Q: The target is inorganic diphosphatase from Enterococcaceae.

Target sequence: MKGLITIEKLKLKVTIDRPIGYIDDYNNCYPLNYGYISGIIGGDGEAQDAYIISKNAMMPLNTFEGELIAIITRNDDIETKWVVSDVGASYSVNEIADKVNFLEKYFDSSIELIQ

Starting minibinder sequence: MTKRRMKLYLTNNYELDVEVTAEDGEEFEVGRVSLDLTDDDGEGTATIRNENGEEKEVEAELLSEDEIQ

Modelled complex:
Amino acid sequence: MKGLITIEKLKLKVTIDRPIGYIDDYNNCYPLNYGYISGIIGGDGEAQDAYIISKNAMMPLNTFEGELIAIITRNDDIETKWVVSDVGASYSVNEIADKVNFLEKYFDSSIELIQ
Amino acid sequence: MTKRRMKLYLTNNYELDVEVTAEDGEEFEVGRVSLDLTDDDGEGTATIRNENGEEKEVEAELLSEDEIQ
């Protein structure tokens, strides 16, 4: 019987282009740091976007290093959003949903934990 | 030493091309893979399981990443 191959840990560096406090063109204020992971191409052909959820990242940052903890899929879009947190951190689906709701409320999204 | 390339999937959307380096010998299956992509090296570890059910950690390396169309 063939065993299932899984990613246990994926350590990443996020470049932040929408730090805490950023206000976008739709007047959303970002309550968390948001950016991209160069070297990983997202569904739109640009670098993979990521939310940062961390008690150690509650101030505007330029970069963040951590682990992939979840992937957010939008049902009407080929684009996904990755969720990056502190090494060894664990969050529930509900906790992640609450943190990203400020933006994901506009989409039909699902969250898959990486663990 | 022998190297085995394989494809791993992050959900249905992403395919990772990973190389695992293990000792020469019997067949094995790869289980869990951990990678560090904070720099260009993409190095990490994988667990492997031989036909006797024994598990050990070996070196792994990310070779490429592709979005699944």

A: All structures and shifts in binding described here are computed predictions, unconfirmed by measurement.

Q: Up, down or flat: how does E67Q in the binder affect predicted binding?

A: Up, so this mutant becomes the working design. Glu67, in binder strand 5, hydrogen-bonds to the backbone of target Gly43, whereas Gln67 only grazes target Thr73 and Thr80. The benefit may lie elsewhere: binder Tyr9 now rests against target Leu4 and forms backbone hydrogen bonds with Ile5 and Ile7.

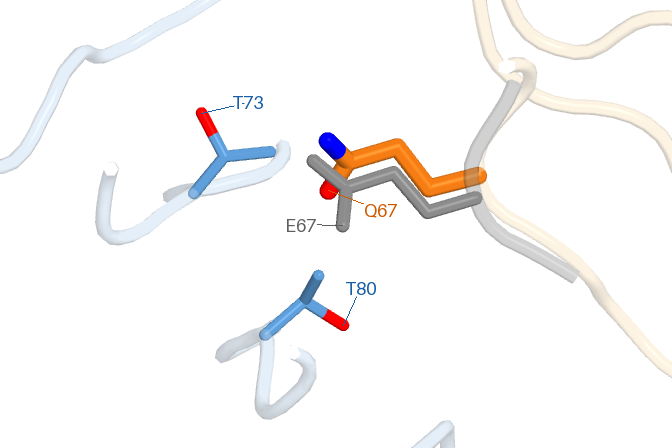
E67Q near target Thr73 and Thr80, with the old binder overlaid on the new pose, the old side chain gray, the new one orange and target residues blue. Only one of the repeated predictions is pictured each time, with dashes for its possible hydrogen bonds; the text counts only contacts that most of the models share.

Q: Does L10F/R32F/D36H hold the target more firmly than the working design does?

A: No, far less firmly by prediction, and no reliable pose emerges. Binder Leu10, in strand 1, normally nestles among target Ile7, Leu68, Ile71 and Trp82. In strand 3, Asp36 forms a salt bridge with target Lys11, while Arg32 makes little contact. Phenylalanine at 10 may crowd its site, and histidine may forfeit the bridge, but neither is tested alone.

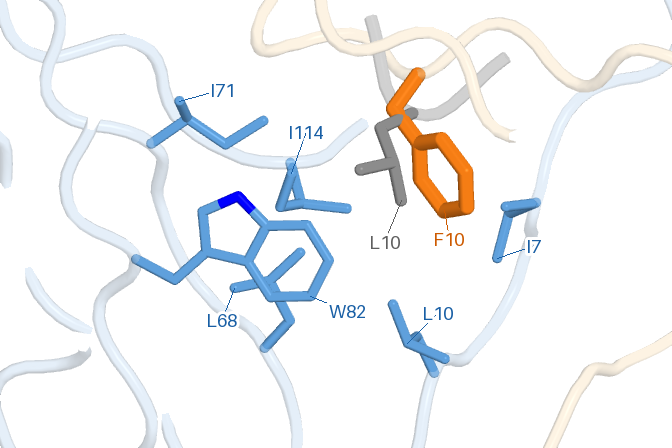
L10F overlaid on the earlier pose, with target Ile7, Leu68, Ile71 and Trp82.

Q: Is L16W/L35D/D41T likely to hurt the interaction?

A: Yes, the predicted harm is large, and the binder cannot be placed with confidence. Beforehand, binder Leu16 in strand 2 touches target Ile7, Leu35 in strand 3 touches target Leu10, and loop residue Asp41 hydrogen-bonds to target Ser38. Putting a charge against target Leu10 is one plausible cost.

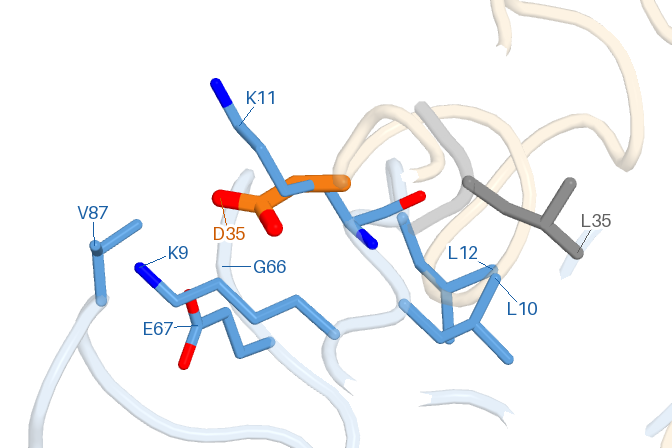
L35D overlaid on the earlier pose, with target Lys9, Leu10 and Lys11.

Q: If we make L16Y/E65D, do we lose affinity?

A: Yes, predicted affinity falls. Binder Tyr16 gives up leucine's contact with target Ile7, and Asp65 in strand 5 loses glutamate's packing against target Ile40 and Ile41. The binder shifts, and its Tyr9 loses the backbone pairing. Either change could be responsible.

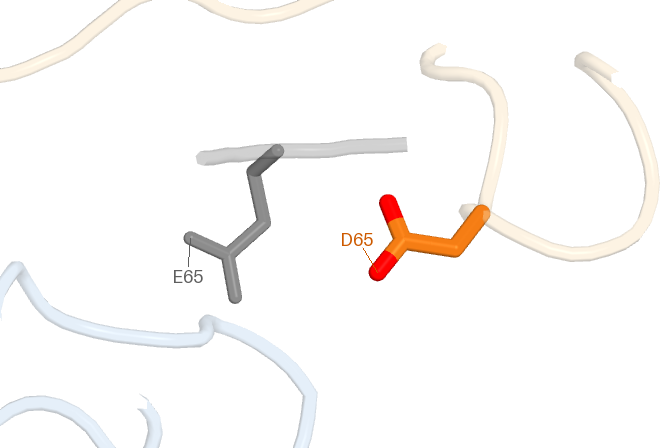
E65D with the old binder overlaid on the new pose and no target residue near enough to draw.

Q: Determine whether binding rises after V33A.

A: It rises in the prediction, and the change is kept. Ala33, in binder strand 3, retains the backbone hydrogen bonds to target Thr6 and Glu8 but drops valine's contact with Ile5. Binder Asn13 and Tyr14 gain hydrogen bonds to target Glu112 and Thr73, respectively. A smaller side chain may let the binder settle differently.

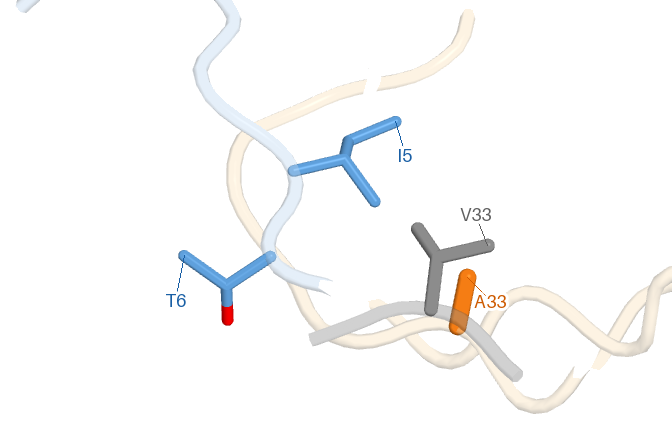
V33A beside target Ile5 and Thr6.

Q: What consequence does G31S/T38W have?

A: Modelled binding becomes much weaker. Gly31, in binder strand 3, pairs with the backbone of target Leu4 and Thr6, while serine keeps only Thr6. Binder loop residue Thr38 fits against target Lys11, Leu12 and Glu65, but tryptophan merely brushes Lys13, suggesting that its ring is too bulky there.

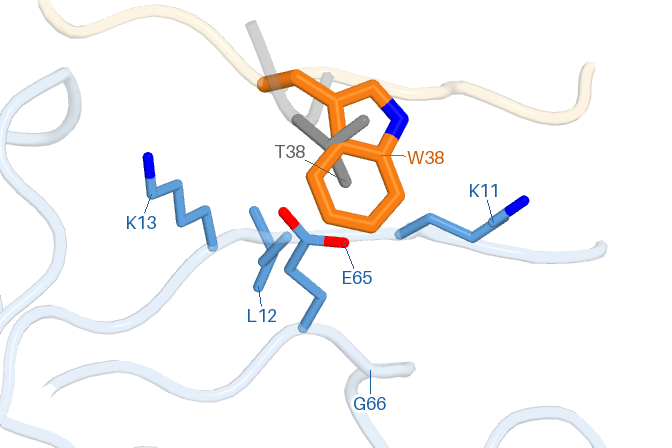
T38W with target Lys11, Leu12, Lys13 and Glu65.

Q: Is binding up, down or flat with R32E/E65A?

A: About flat by prediction, so the working design stays. Binder Arg32 has a salt bridge to target Glu8, and Glu32 puts like charges together instead. Binder Ala65 keeps contact with target Trp82 but loses Ile40. These contacts do not explain why there is no net cost.

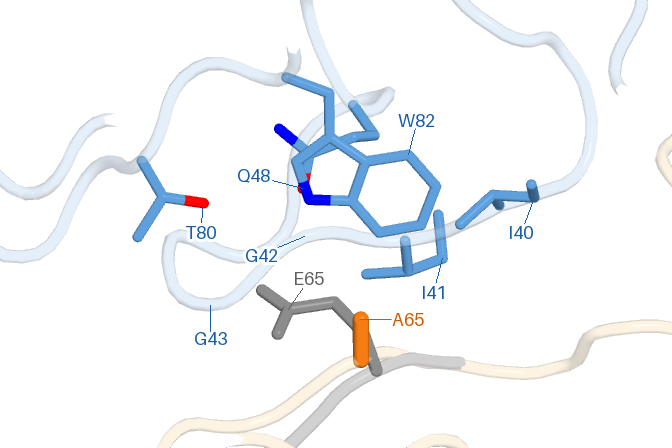
E65A with target Ile40, Gln48 and Trp82.

Q: Does N13W/G31I/L37K leave the target bound more firmly?

A: No, less firmly in the model, and the pose moves. Trp13, in binder strand 2, loses asparagine's hydrogen bond to target Glu112, and binder Ile31 loses glycine's backbone pairing. In the binder loop, Lys37 still pairs with target Lys11 but no longer lies against target Leu10. Any of these losses could contribute.

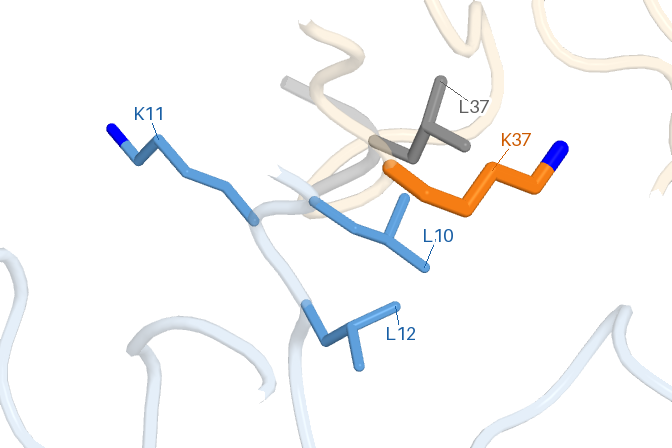
L37K beside target Leu10, Lys11 and Leu12.

Q: Is T38I likely to hurt the interaction?

A: Yes, it is predicted to hurt badly. Binder Thr38 lies against target Lys11, Leu12 and Glu65, and isoleucine adds bulk while removing a hydroxyl. This partly charged site may prefer something small and polar, which would also fit the tryptophan mutant, but there is no trustworthy pose to check that against.

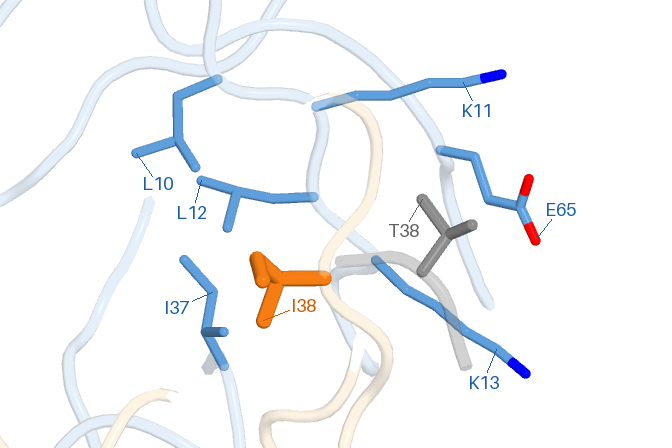
T38I overlaid on the earlier pose, with target Lys11, Leu12, Lys13 and Glu65.

Q: Do we lose affinity with E65T?

A: No, computed affinity is roughly kept, though the change is not carried forward. Like alanine, binder Thr65 holds on to target Trp82 and lets go of Ile40. Glutamate's charge therefore seems dispensable here.

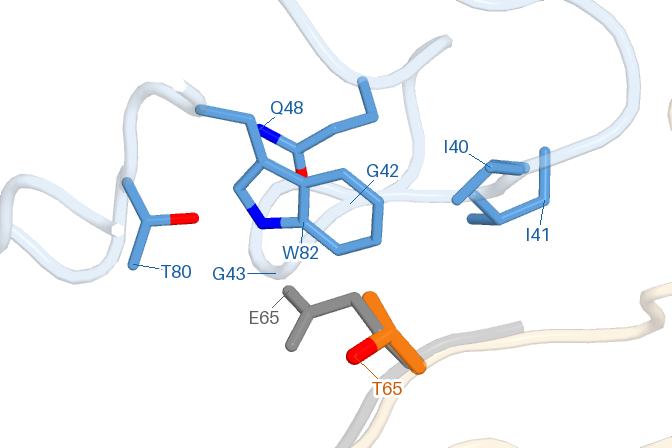
E65T with target Ile40, Gln48 and Trp82.

Q: Determine whether binding rises after L8V/R32L.

A: No, predicted binding falls steeply. In binder strand 1, Leu8 spans target Ile5 and Ile7, but the shorter valine reaches only Ile7. Binder Leu32 trades the salt bridge with target Glu8 for contact with those same isoleucines, while binder Tyr9 and Leu16 lose contacts with Ile7. Since R32E/E65A tolerates losing the bridge, disturbed hydrophobic packing is the likelier cause.

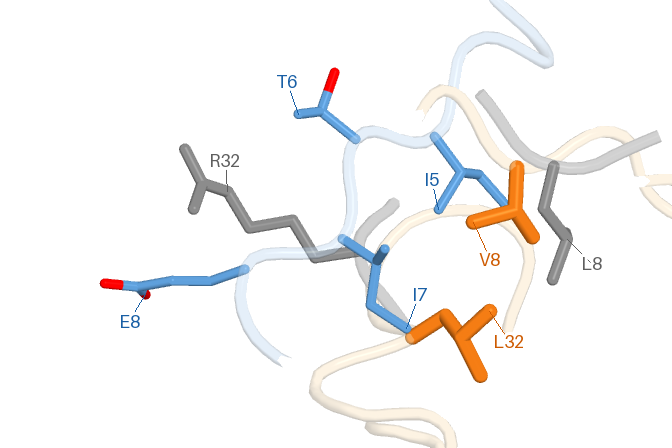
R32L and L8V with target Ile5, Thr6, Ile7 and Glu8.

Q: What does L62Y/E65I do to binding?

A: Predicted binding becomes stronger, and both strand 5 changes join the working design. Binder Tyr62 meets target Ile40 as leucine does, while Ile65 keeps target Trp82 and loses Ile40. Isoleucine may suit the tryptophan ring better than glutamate, or tyrosine may cover Ile40 more fully. The contacts do not settle it.

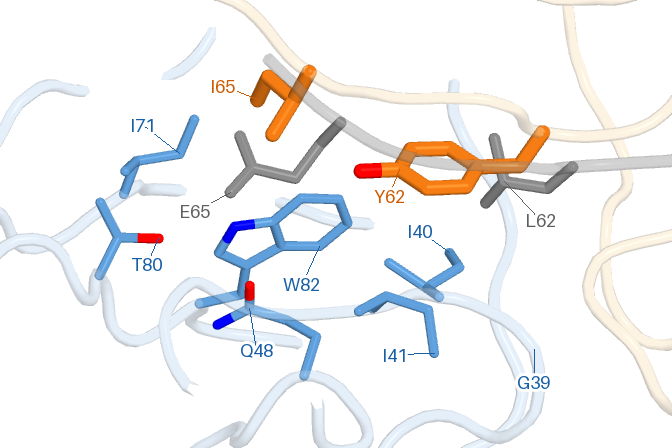
E65I and L62Y with target Ile40 and Trp82.

Q: Up, down or flat for L8R/Y14R/A33S?

A: Far down, by prediction. Binder Arg14, in strand 2, keeps tyrosine's contacts with target Ile71 and Thr73 and adds a salt bridge to Glu112. However, binder Arg8 brings a charge against target Ile5 and Ile7, and Ser33 loses the backbone bond to target Thr6. Those costs may outweigh the new bridge.

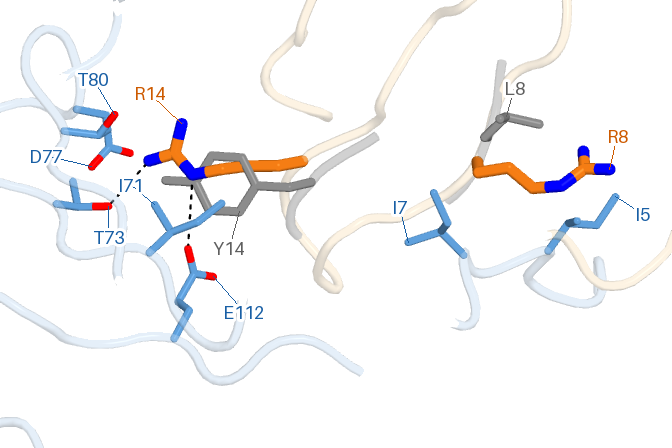
Y14R and L8R with target Ile5, Ile7, Ile71, Thr73 and Glu112.

Q: Is the target held more firmly with N13L/G31T/D66R?

A: Yes, more firmly in the prediction, making this the working design. Binder Leu13 exchanges a hydrogen bond with target Glu112 for packing against Ile71 and Thr73. Binder Leu10 gains contact with target Trp82, and Tyr14 switches its hydrogen bonding from target Thr73 to Thr80 and Trp82. Binder Thr31 loses glycine's backbone pairing, and position 66 in strand 5 has no lasting contact before or after. Leu13 is a plausible source of the gain, but no mutant isolates it.

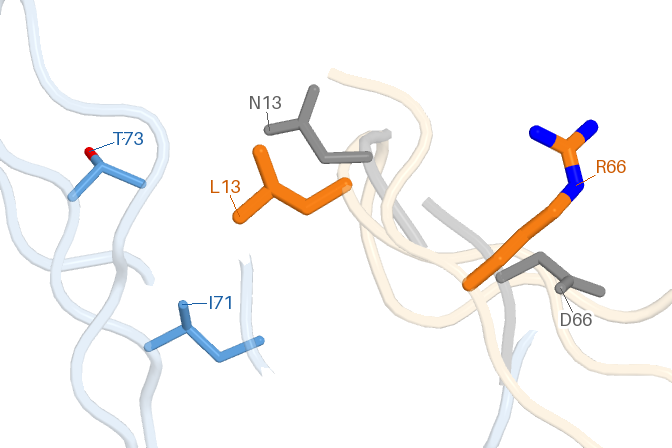
N13L and D66R with target Ile71 and Thr73, the old binder overlaid on the new pose.

Q: Is L8D/L16D/L37E likely to hurt?

A: Yes, a severe loss is predicted, with no dependable pose. Binder Leu8 normally covers target Ile5 and Ile7, Leu16 meets target Ile7, and Leu37 covers target Leu10 and Leu12. Carboxylates are costly to pull out of water, and these nonpolar partners probably offer little in return.

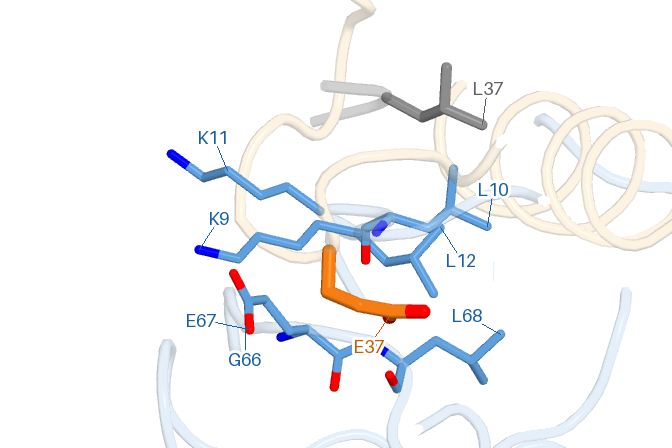
L37E overlaid on the earlier pose, with target Leu10, Lys11 and Leu12.

Q: If we make S34A/L35F/L37M, do we lose affinity?

A: Yes, computed affinity falls sharply. Ala34, in binder strand 3, lacks the hydroxyl that bonds to the backbone of target Lys9. Binder Phe35 and Met37 keep the leucines' contacts, and Met37 also reaches target Ile40. Elsewhere, binder Leu10 and Leu13 lose target Leu68 and Thr73, respectively. The missing bond and altered fit may matter, though they hardly explain so large a drop.

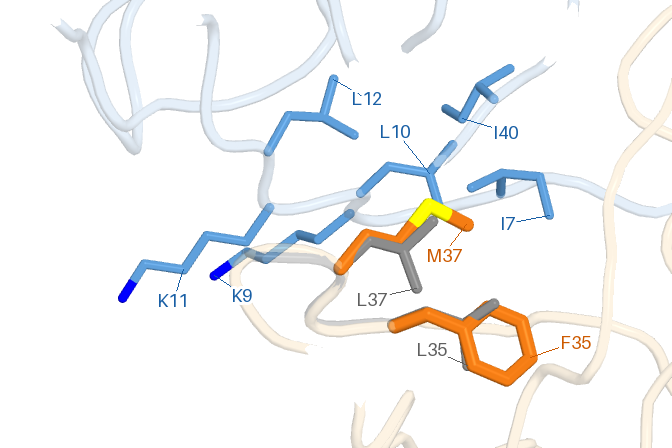
L37M and L35F with target Lys9, Leu10, Lys11, Leu12 and Ile40.

Q: Which design ranks highest overall?

A: The one carrying N13L/G31T/V33A/L62Y/E65I/D66R/E67Q. It is predicted to bind far better than the start, and its interface is modelled with confidence.

Its sequence: MTKRRMKLYLTNLYELDVEVTAEDGEEFEVTRASLDLTDDDGEGTATIRNENGEEKEVEAEYLSIRQIQ

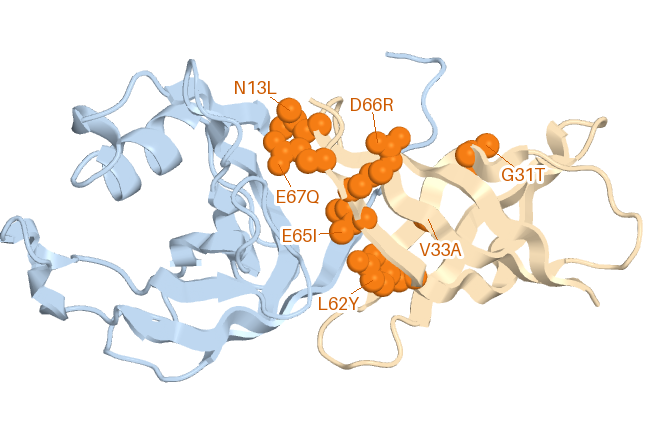
The whole final complex, with the target pale blue, the binder pale orange and side chains that differ from the start as orange spheres.

Q: What does this target want from a binder?

A: The predictions favor backbone pairing along target Ile5 to Lys11, supplied by binder Tyr9, Ala33, Leu35 and Leu37, with nonpolar side chains around it. Binder leucines at 8, 10, 16, 35 and 37 together cover target Ile5, Ile7, Leu10, Leu12, Leu68, Ile71 and Trp82. Binder Leu13, Tyr14 and Ile65 extend that packing, while Tyr14 and Ser34 add hydrogen bonds. The evidence for most of these comes from combined changes.

Single changes support alanine over valine at binder position 33, threonine over isoleucine at 38, and glutamine over glutamate at 67. Position 65 appears not to need a charge, and the salt bridge at 32 seems optional. The predictions disfavor mutants that put charges or aromatic rings in place of the interface leucines, or add bulk at 38.